# Designing a two-helix binder for a cupin protein

Our target was a cupin, a member of a family known for its beta-barrel fold, from Burkholderiales. The binder was a 74-residue minibinder. Every structure and every binding outcome described here was computed, and none was measured.

Target sequence: MSRPASIGAGLVALALAGCAAPQASGIVRTPVLRAAASFPNTEAVVMRVELAAGARAGRHSHPGDEIGYVLEGEGQLLIDGAAPRTVRAGEAFVIPAGIVHDAHNPGTATMRLVGVYMVEQGKPLATPAK

Starting design: SELLEELERRLASFRRFMRKLARVEAEIVEELREKGKPAVAEVFQAFMVFVMARLRRYERRAEEAVEEEEEAEA

This is the structural model for those sequences.
């Protein structure tokens, strides 16, 4: 009679993190795919990211490389140690592991991206930075 | 053999991830085309070729790990 009642709970929790983003931040992160790599504690994550007009992602880093592609809109990519870079729909970028960065949408339309992360398993996907 | 079974499970899981990623790519391509952005969709497909190539390195490492463990347990 012991039945598997716990199957659906884990997936719901991840969706709430994206929706809980502060209205002032204006960022929604939606995981669309995740899998553990077979070998050294690494996982691959694919995420849709939406950045509202006027919003910033907030300074942060990842425990692995991020490869991004802008699907719609444009914005500024702010990588520590580099000049600000404008990225537009159709452009890609790489954020190396551990490099602090931010994104700013100074425009009037939502900016939409896909991010592919190859990160250390067991660490937060994003770590806020000062 | 427990190690071998775990390695095989991880390889199978990663292969499923790669197949699902191909479907996600197709969905994004279709979405971009429906929004009247076929040039962006075309470049996205080229970008995904690059992404897939990087991810296949992990798949090859996983295949090698399975093969090495099979030989060690033989």
């Amino acid at each position: 009679m012991s039945r598997p009642a716990s199957i659906g709970a884990g997936l719901v929790a991840l969706a709430l993190a994206g929706c809980a983003a502060p209205q002032a931040s204006g960022i929604v992160r939606t995981p669309v795919l995740r899998a553990a790599a077979s070998f050294p504690n690494t996982e691959a994550v694919v995420m849709r990211v939406e950045l509202a007009a006027g919003a910033r992602a907030g300074r942060h880093s990842h425990p692995g490389d991020e490869i991004g592609y802008v699907l719609e809109g444009e914005g500024q990519l702010l990588i520590d140690g580099a000049a600000p870079r404008t990225v537009r729909a159709g452009e890609a970028f790489v954020i190396p592991a551990g490099i602090v960065h931010d994104a700013h949408n100074p425009g009037t339309a939502t900016m939409r991206l896909v991010g592919v992360y190859m990160v250390e398993q067991g660490k937060p996907l994003a770590t806020p930075a000062k | 053999s427990e190690l071998l079974e775990e390695l095989e499970r991880r390889l199978a899981s990663f292969r499923r991830f790669m197949r699902k990623l191909a479907r996600v790519e197709a969905e994004i391509v279709e979405e971009l085309r429906e929004k009247g952005k076929p040039a962006v969709a075309e470049v996205f497909q080229a970008f995904m070729v690059f992404v897939m190539a990087r991810l296949r390195r992990y798949e090859r490492r996983a295949e090698e790990a399975v093969e090495e463990e099979e030989e060690a347990e033989a």

How did that starting design sit on the target? The model gave no placement we could trust, so there were no contacts to describe. Edits were then tried in turn, each on the running best.

## 1. Threonine in place of Val43

Binding of this binder to the target, given threonine in place of Val43, was predicted to rise sharply, and the edit was carried forward. Position 43 is on helix 2. The earlier pose was unsettled, so valine's contacts are unknown. In the new, settled pose, Thr43 hydrogen-bonded to the target's Tyr69. A likely reason is that threonine offers a hydroxyl where valine has only hydrocarbon.

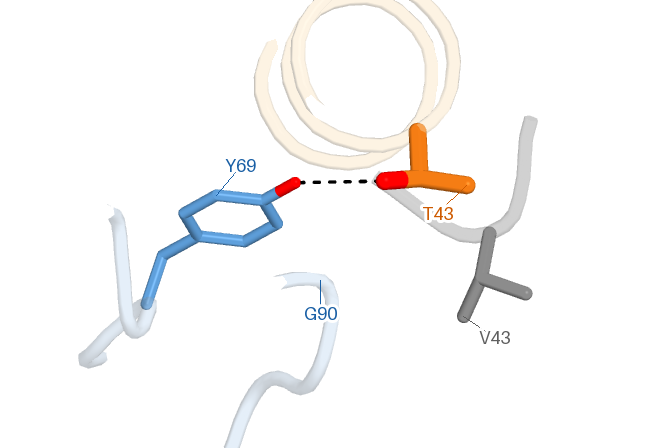
Close-up of threonine (orange) in place of Val43 (gray), with the target's Tyr69 and Gly90 in blue. Dashes in these pictures mark polar contacts in a single prediction; the description keeps to bonds found in a majority of the models.

## 2. Tryptophan in place of Glu31, tyrosine in place of Thr43

With these two edits, the binder was expected to bind far less tightly, and the running best stood. Glu31, on helix 1, had formed a salt bridge with the target's Arg48, and Thr43 had its hydrogen bond to Tyr69. The new pose was too uncertain to read. Tryptophan cannot replace glutamate's charge, and tyrosine is much bulkier than threonine; either might explain the loss, and the pair cannot be separated.

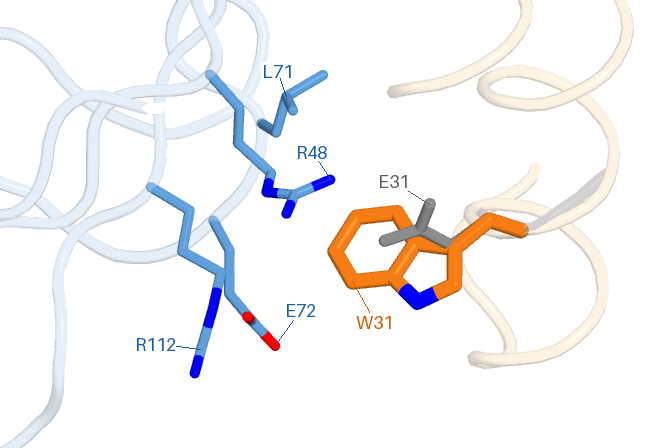
Close-up of tryptophan in place of Glu31, with the target's Arg48, Leu71, Glu72 and Arg112.

## 3. Glycine in place of Glu30

Predicted binding of the target by this binder after glycine in place of Glu30 remained comparable, and the edit was not kept. Neither residue held a lasting contact with the target from helix 1, which probably explains the small effect. Elsewhere, the binder's Tyr58 now touched the target's Thr42.

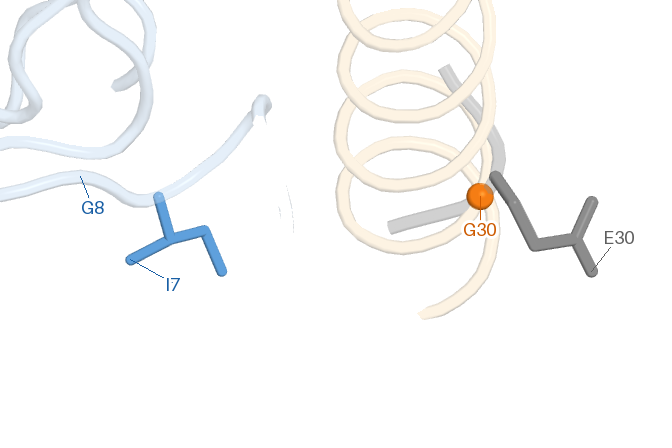
Close-up of glycine in place of Glu30, with the target's Ile7 and Gly8.

## 4. Glutamine in place of Leu7

Per the run, glutamine in place of Leu7 appeared to compromise predicted binding, so the running best stayed. Position 7, on helix 1, had no lasting target contact before or after. The contacts therefore leave this loss unexplained.

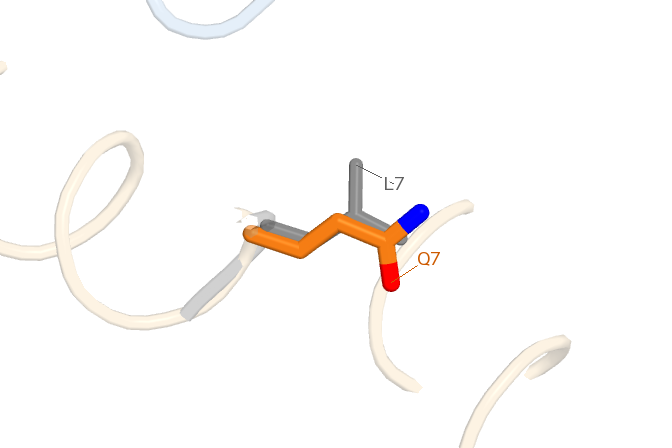
Close-up of glutamine in place of Leu7, where no target residue is close enough to be drawn.

## 5. Phenylalanine in place of Tyr58

Binding of this binder to the target, given phenylalanine in place of Tyr58, was predicted to drop, and the edit was set aside. On helix 2, residue 58 kept its backbone hydrogen bond to the target's Ser38 and its packing on Met118, while contact with Phe39 gave way to contact with Thr42. The one thing removed was a hydroxyl, so the site may favor an aromatic ring with some polarity.

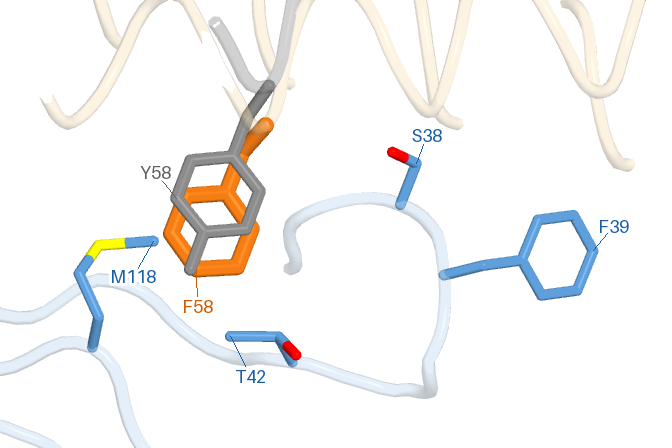
Close-up of phenylalanine in place of Tyr58, with the target's Ser38, Phe39, Thr42 and Met118.

## 6. Isoleucine in place of Phe44

With isoleucine in place of Phe44, the binder was expected to bind far less tightly, and the running best was unchanged. Phe44, on helix 2, had packed against the target's Tyr69 and Leu71, with its backbone hydrogen-bonded to Tyr69. After the edit, no reliable placement remained. Isoleucine is greasy too, so the missing aromatic ring is the likelier cause.

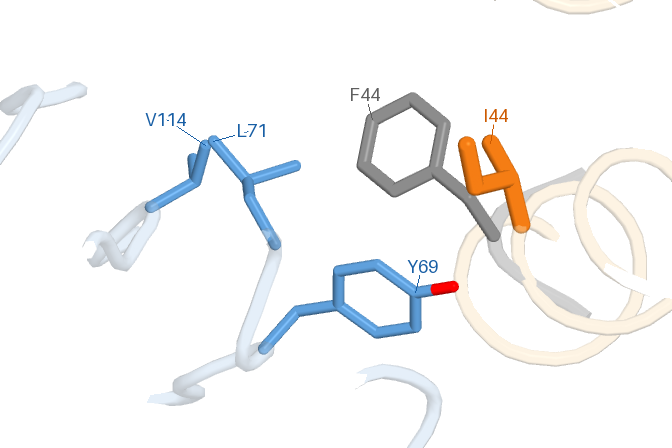
Close-up of isoleucine in place of Phe44, with the target's Tyr69, Leu71 and Val114.

## 7. Glutamine in place of Glu27, aspartate in place of Glu31, lysine in place of Glu34, glutamate in place of Lys35

Predicted binding of the target by this binder after these four helix 1 edits deteriorated badly, and none was kept. Glu31 had paired with the target's Arg48. Lys35 had paired with Glu72, though it also lay near the like-charged Arg112. Glu27 and Glu34 had no lasting contacts. The edited pose was unreliable. Glutamate at 35 would put a negative charge near Glu72, a plausible contributor, but the four edits were never separated.

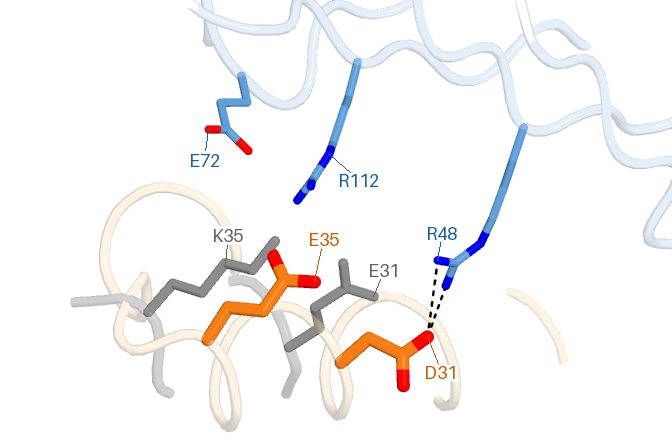
Close-up of glutamate in place of Lys35 and aspartate in place of Glu31, with the target's Arg48, Glu72 and Arg112.

## 8. Valine in place of Phe47

Per the run, valine in place of Phe47 appeared to compromise predicted binding, and the running best stood. From helix 2, Phe47 had covered the target's Ile67, Gly68, Tyr69 and Ala92. Valine kept only Tyr69 and Ala92. Other binder residues picked up contacts with Gly90, Ile67 and Thr42, but these evidently did not compensate. Valine is probably too small to fill the space.

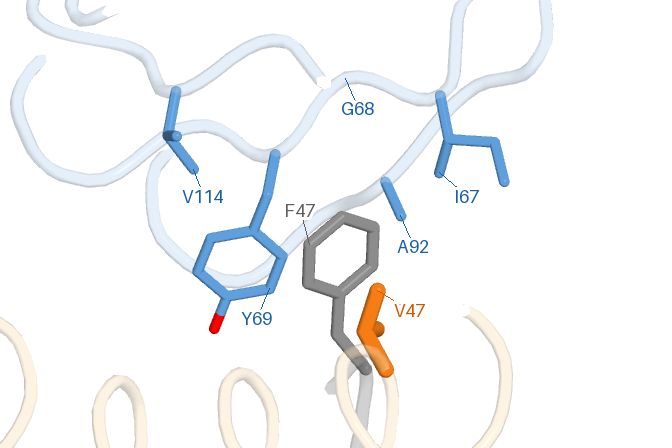
Close-up of valine in place of Phe47, with the target's Ile67, Gly68, Tyr69, Ala92 and Val114.

## 9. Methionine in place of Phe17, tryptophan in place of Glu31, histidine in place of Lys35, methionine in place of Tyr58

Binding of this binder to the target, given these four edits, was predicted to drop sharply, and all were discarded. Phe17, on helix 1, had packed on the target's Leu33, Arg34, Ala35, Ala44 and Val46. The set also disturbed the salt bridges of Glu31 and Lys35 and the contacts of Tyr58. With the pose lost, we can say only that two aromatic rings and a negative charge went at once, a likely but undivided cause.

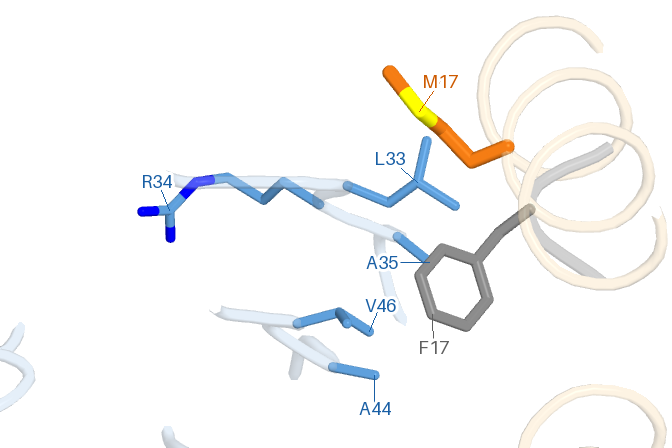
Close-up of methionine in place of Phe17, with the target's Leu33, Arg34, Ala35, Ala44 and Val46.

## 10. Glycine in place of Glu27, glutamine in place of Glu31, tryptophan in place of Phe44, glutamine in place of Phe47

With these four edits, the binder was expected to bind far less tightly, and the running best stayed. Phe44 and Phe47 had supplied greasy contact around the target's Tyr69, and Glu31 its charge pairing with Arg48; Glu27 had no lasting contact. No dependable pose survived. Polar glutamine at 47 suits a greasy patch poorly, which may have contributed, but no single edit can be blamed.

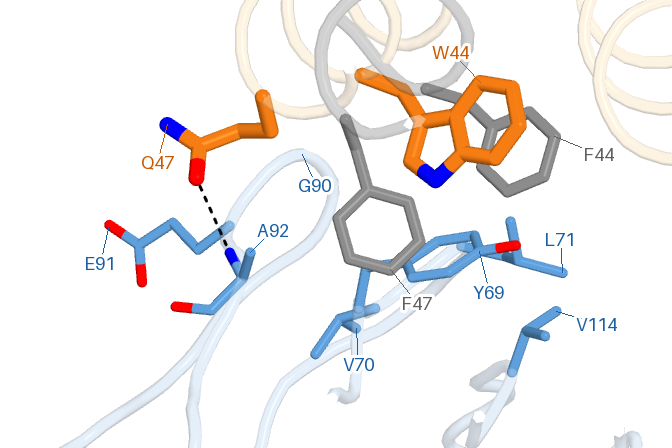
Close-up of glutamine in place of Phe47 and tryptophan in place of Phe44, with the target's Tyr69, Val70, Leu71, Gly90, Glu91, Ala92 and Val114.

## 11. Tyrosine in place of Lys35, valine in place of Leu55

Predicted binding of the target by this binder after these two edits deteriorated badly, and neither was kept. Lys35 had paired with the target's Glu72, while Leu55, on helix 2, had packed on Met118. The new pose could not be trusted. Tyrosine lacks lysine's positive charge and valine is smaller than leucine; either could matter.

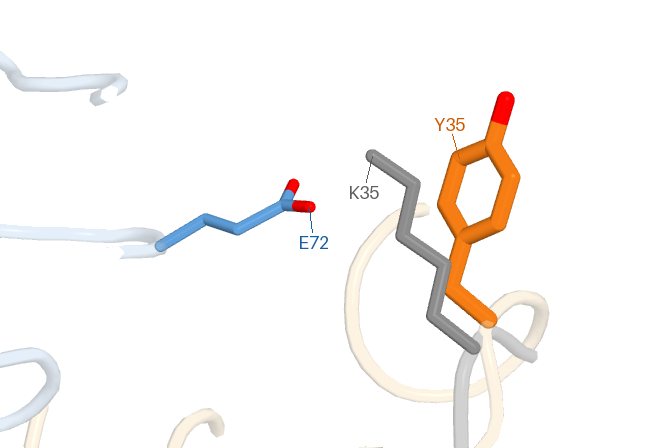
Close-up of tyrosine in place of Lys35, with the target's Glu72.

## 12. Asparagine in place of Leu21

Per the run, asparagine in place of Leu21 appeared to compromise predicted binding, so leucine stayed. On helix 1, both residues touched the target's Leu33. Around them, the binder's Phe17 lost Val46 and its Val24 lost Val32, while its Lys37 gained a salt bridge with Glu72. Asparagine's polarity is probably a poor match for this greasy stretch.

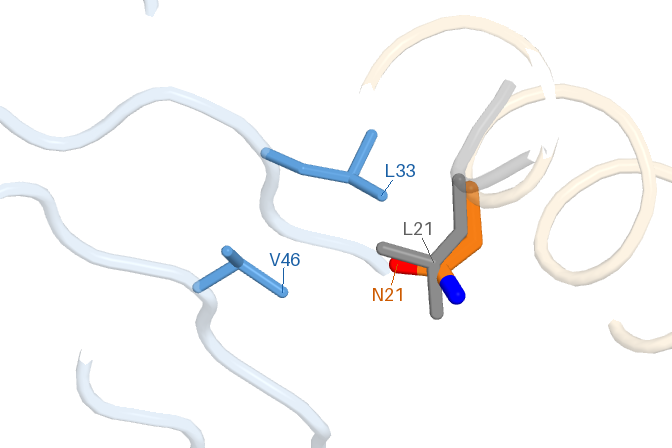
Close-up of asparagine in place of Leu21, with the target's Leu33 and Val46.

## 13. Threonine in place of Val40, tryptophan in place of Tyr58

Binding of this binder to the target, given these two helix 2 edits, was predicted to rise, and both were carried forward. Thr40 kept valine's backbone hydrogen bond to the target's Tyr69 and its packing there, but lost Ala89. Trp58 gave up the backbone bond to Ser38 and the contact with Phe39, touching Ala37, Thr42, Glu43 and Met118 instead. Tryptophan's broad ring may have helped, though the edits came together.

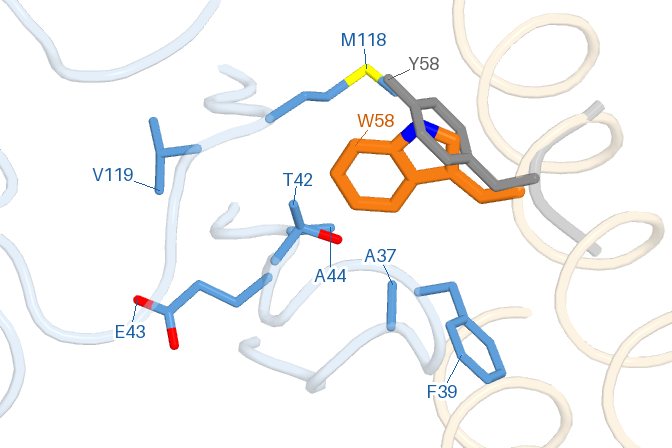
Close-up of tryptophan in place of Tyr58, with the target's Ala37, Phe39, Thr42, Glu43, Ala44, Met118 and Val119.

## 14. Glutamine in place of Arg16, glutamate in place of Lys20, tyrosine in place of Ile28, arginine in place of Thr40

With these four edits, the binder was expected to bind far less tightly, and the running best held. Lys20 had packed on the target's Leu33, Thr40 had bonded to and packed on Tyr69, and Ile28 had lightly met Arg48, Leu71 and Val114. Arg16 had no lasting contact. The new pose was unreliable. Bulky, charged arginine at 40 is one plausible culprit among several.

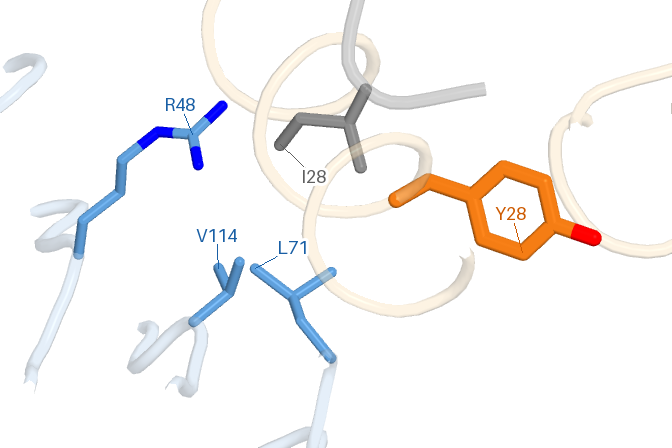
Close-up of tyrosine in place of Ile28, laid onto the earlier design's pose, with the target's Arg48, Leu71 and Val114.

## 15. Phenylalanine in place of Met52, tyrosine in place of Arg54, glycine in place of Ala62, arginine in place of Ala65

Predicted binding of the target by this binder after these four helix 2 edits improved, and all were carried forward. Tyr54 exchanged arginine's salt bridge with the target's Asp65 for a hydrogen bond, still packing on Ile67 and Met118. Arg65 gained contact with Phe39. Position 52 had no lasting contact either way, and position 62 only a faint one. Arg65's added contact may have helped, but the credit cannot be divided.

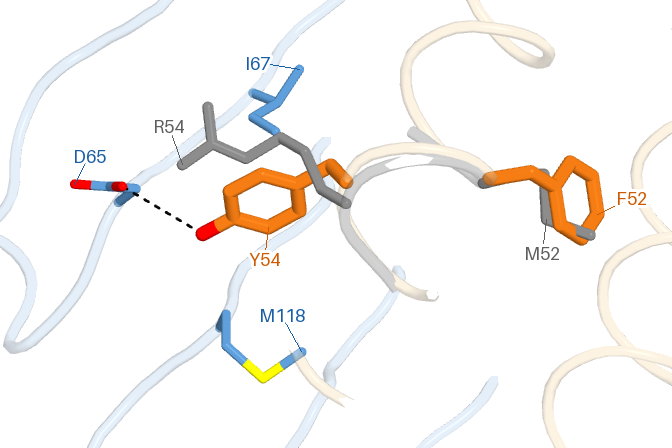
Close-up of tyrosine in place of Arg54 and phenylalanine in place of Met52, with the target's Asp65, Ile67 and Met118.

## 16. Alanine in place of Lys20

Per the run, alanine in place of Lys20 appeared to compromise predicted binding severely, and lysine stayed. Both residues touched the target's Leu33 from helix 1. Nearby, the binder's Leu21 lost Val46, and its Lys35 came close to the like-charged Arg112. These shifts seem too modest to explain so large a loss.

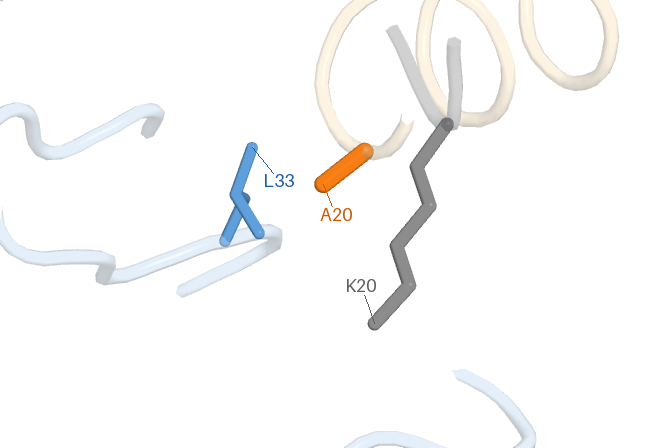
Close-up of alanine in place of Lys20, with the target's Leu33.

## The overall best and what this target wants

The overall best was the design with phenylalanine at 52, tyrosine at 54, glycine at 62 and arginine at 65, added to Thr40, Thr43 and Trp58. It was predicted to bind far better than the start, in a confident pose.

Final design: SELLEELERRLASFRRFMRKLARVEAEIVEELREKGKPATAETFQAFMVFVFAYLRRWERRGEERVEEEEEAEA

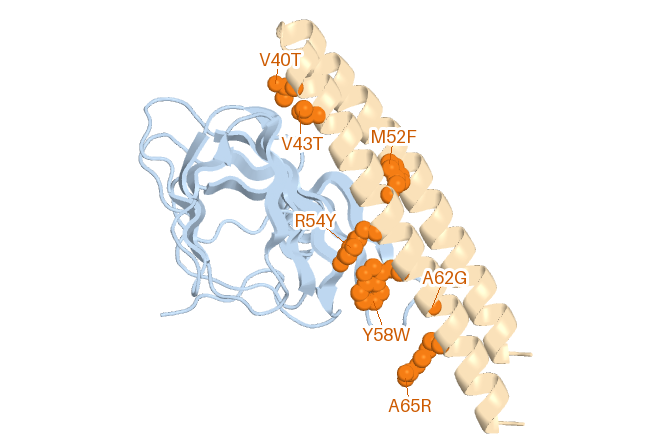
The whole final complex, with the target pale blue, the binder pale orange, and the side chains that differ from the start as orange spheres.

So what do the predictions favor? On helix 2, aromatic rings at 44 and 47 to cover the target's Tyr69 and its greasy neighbors: isoleucine at 44 and valine at 47 each did worse alone. They favor a small hydroxyl residue at 43. At 58, tryptophan sits in the best design, and phenylalanine did worse than tyrosine. Tyr54 meets Asp65 while packing on Ile67 and Met118.

On helix 1, they favor greasy side chains at 17, 21 and 24 along the target's Leu33 and its surroundings, with the evidence clearest for Leu21. Lysine at 20 looks worth keeping, for reasons the contacts do not show. Glu31 facing Arg48 and Lys35 facing Glu72 form matched charge pairs; every set of edits that altered them fared far worse, though never with either changed alone.

What to avoid, then, is shrinking the central rings, putting polar groups into the greasy stretch, and disturbing the charge pairs without a test of each edit by itself.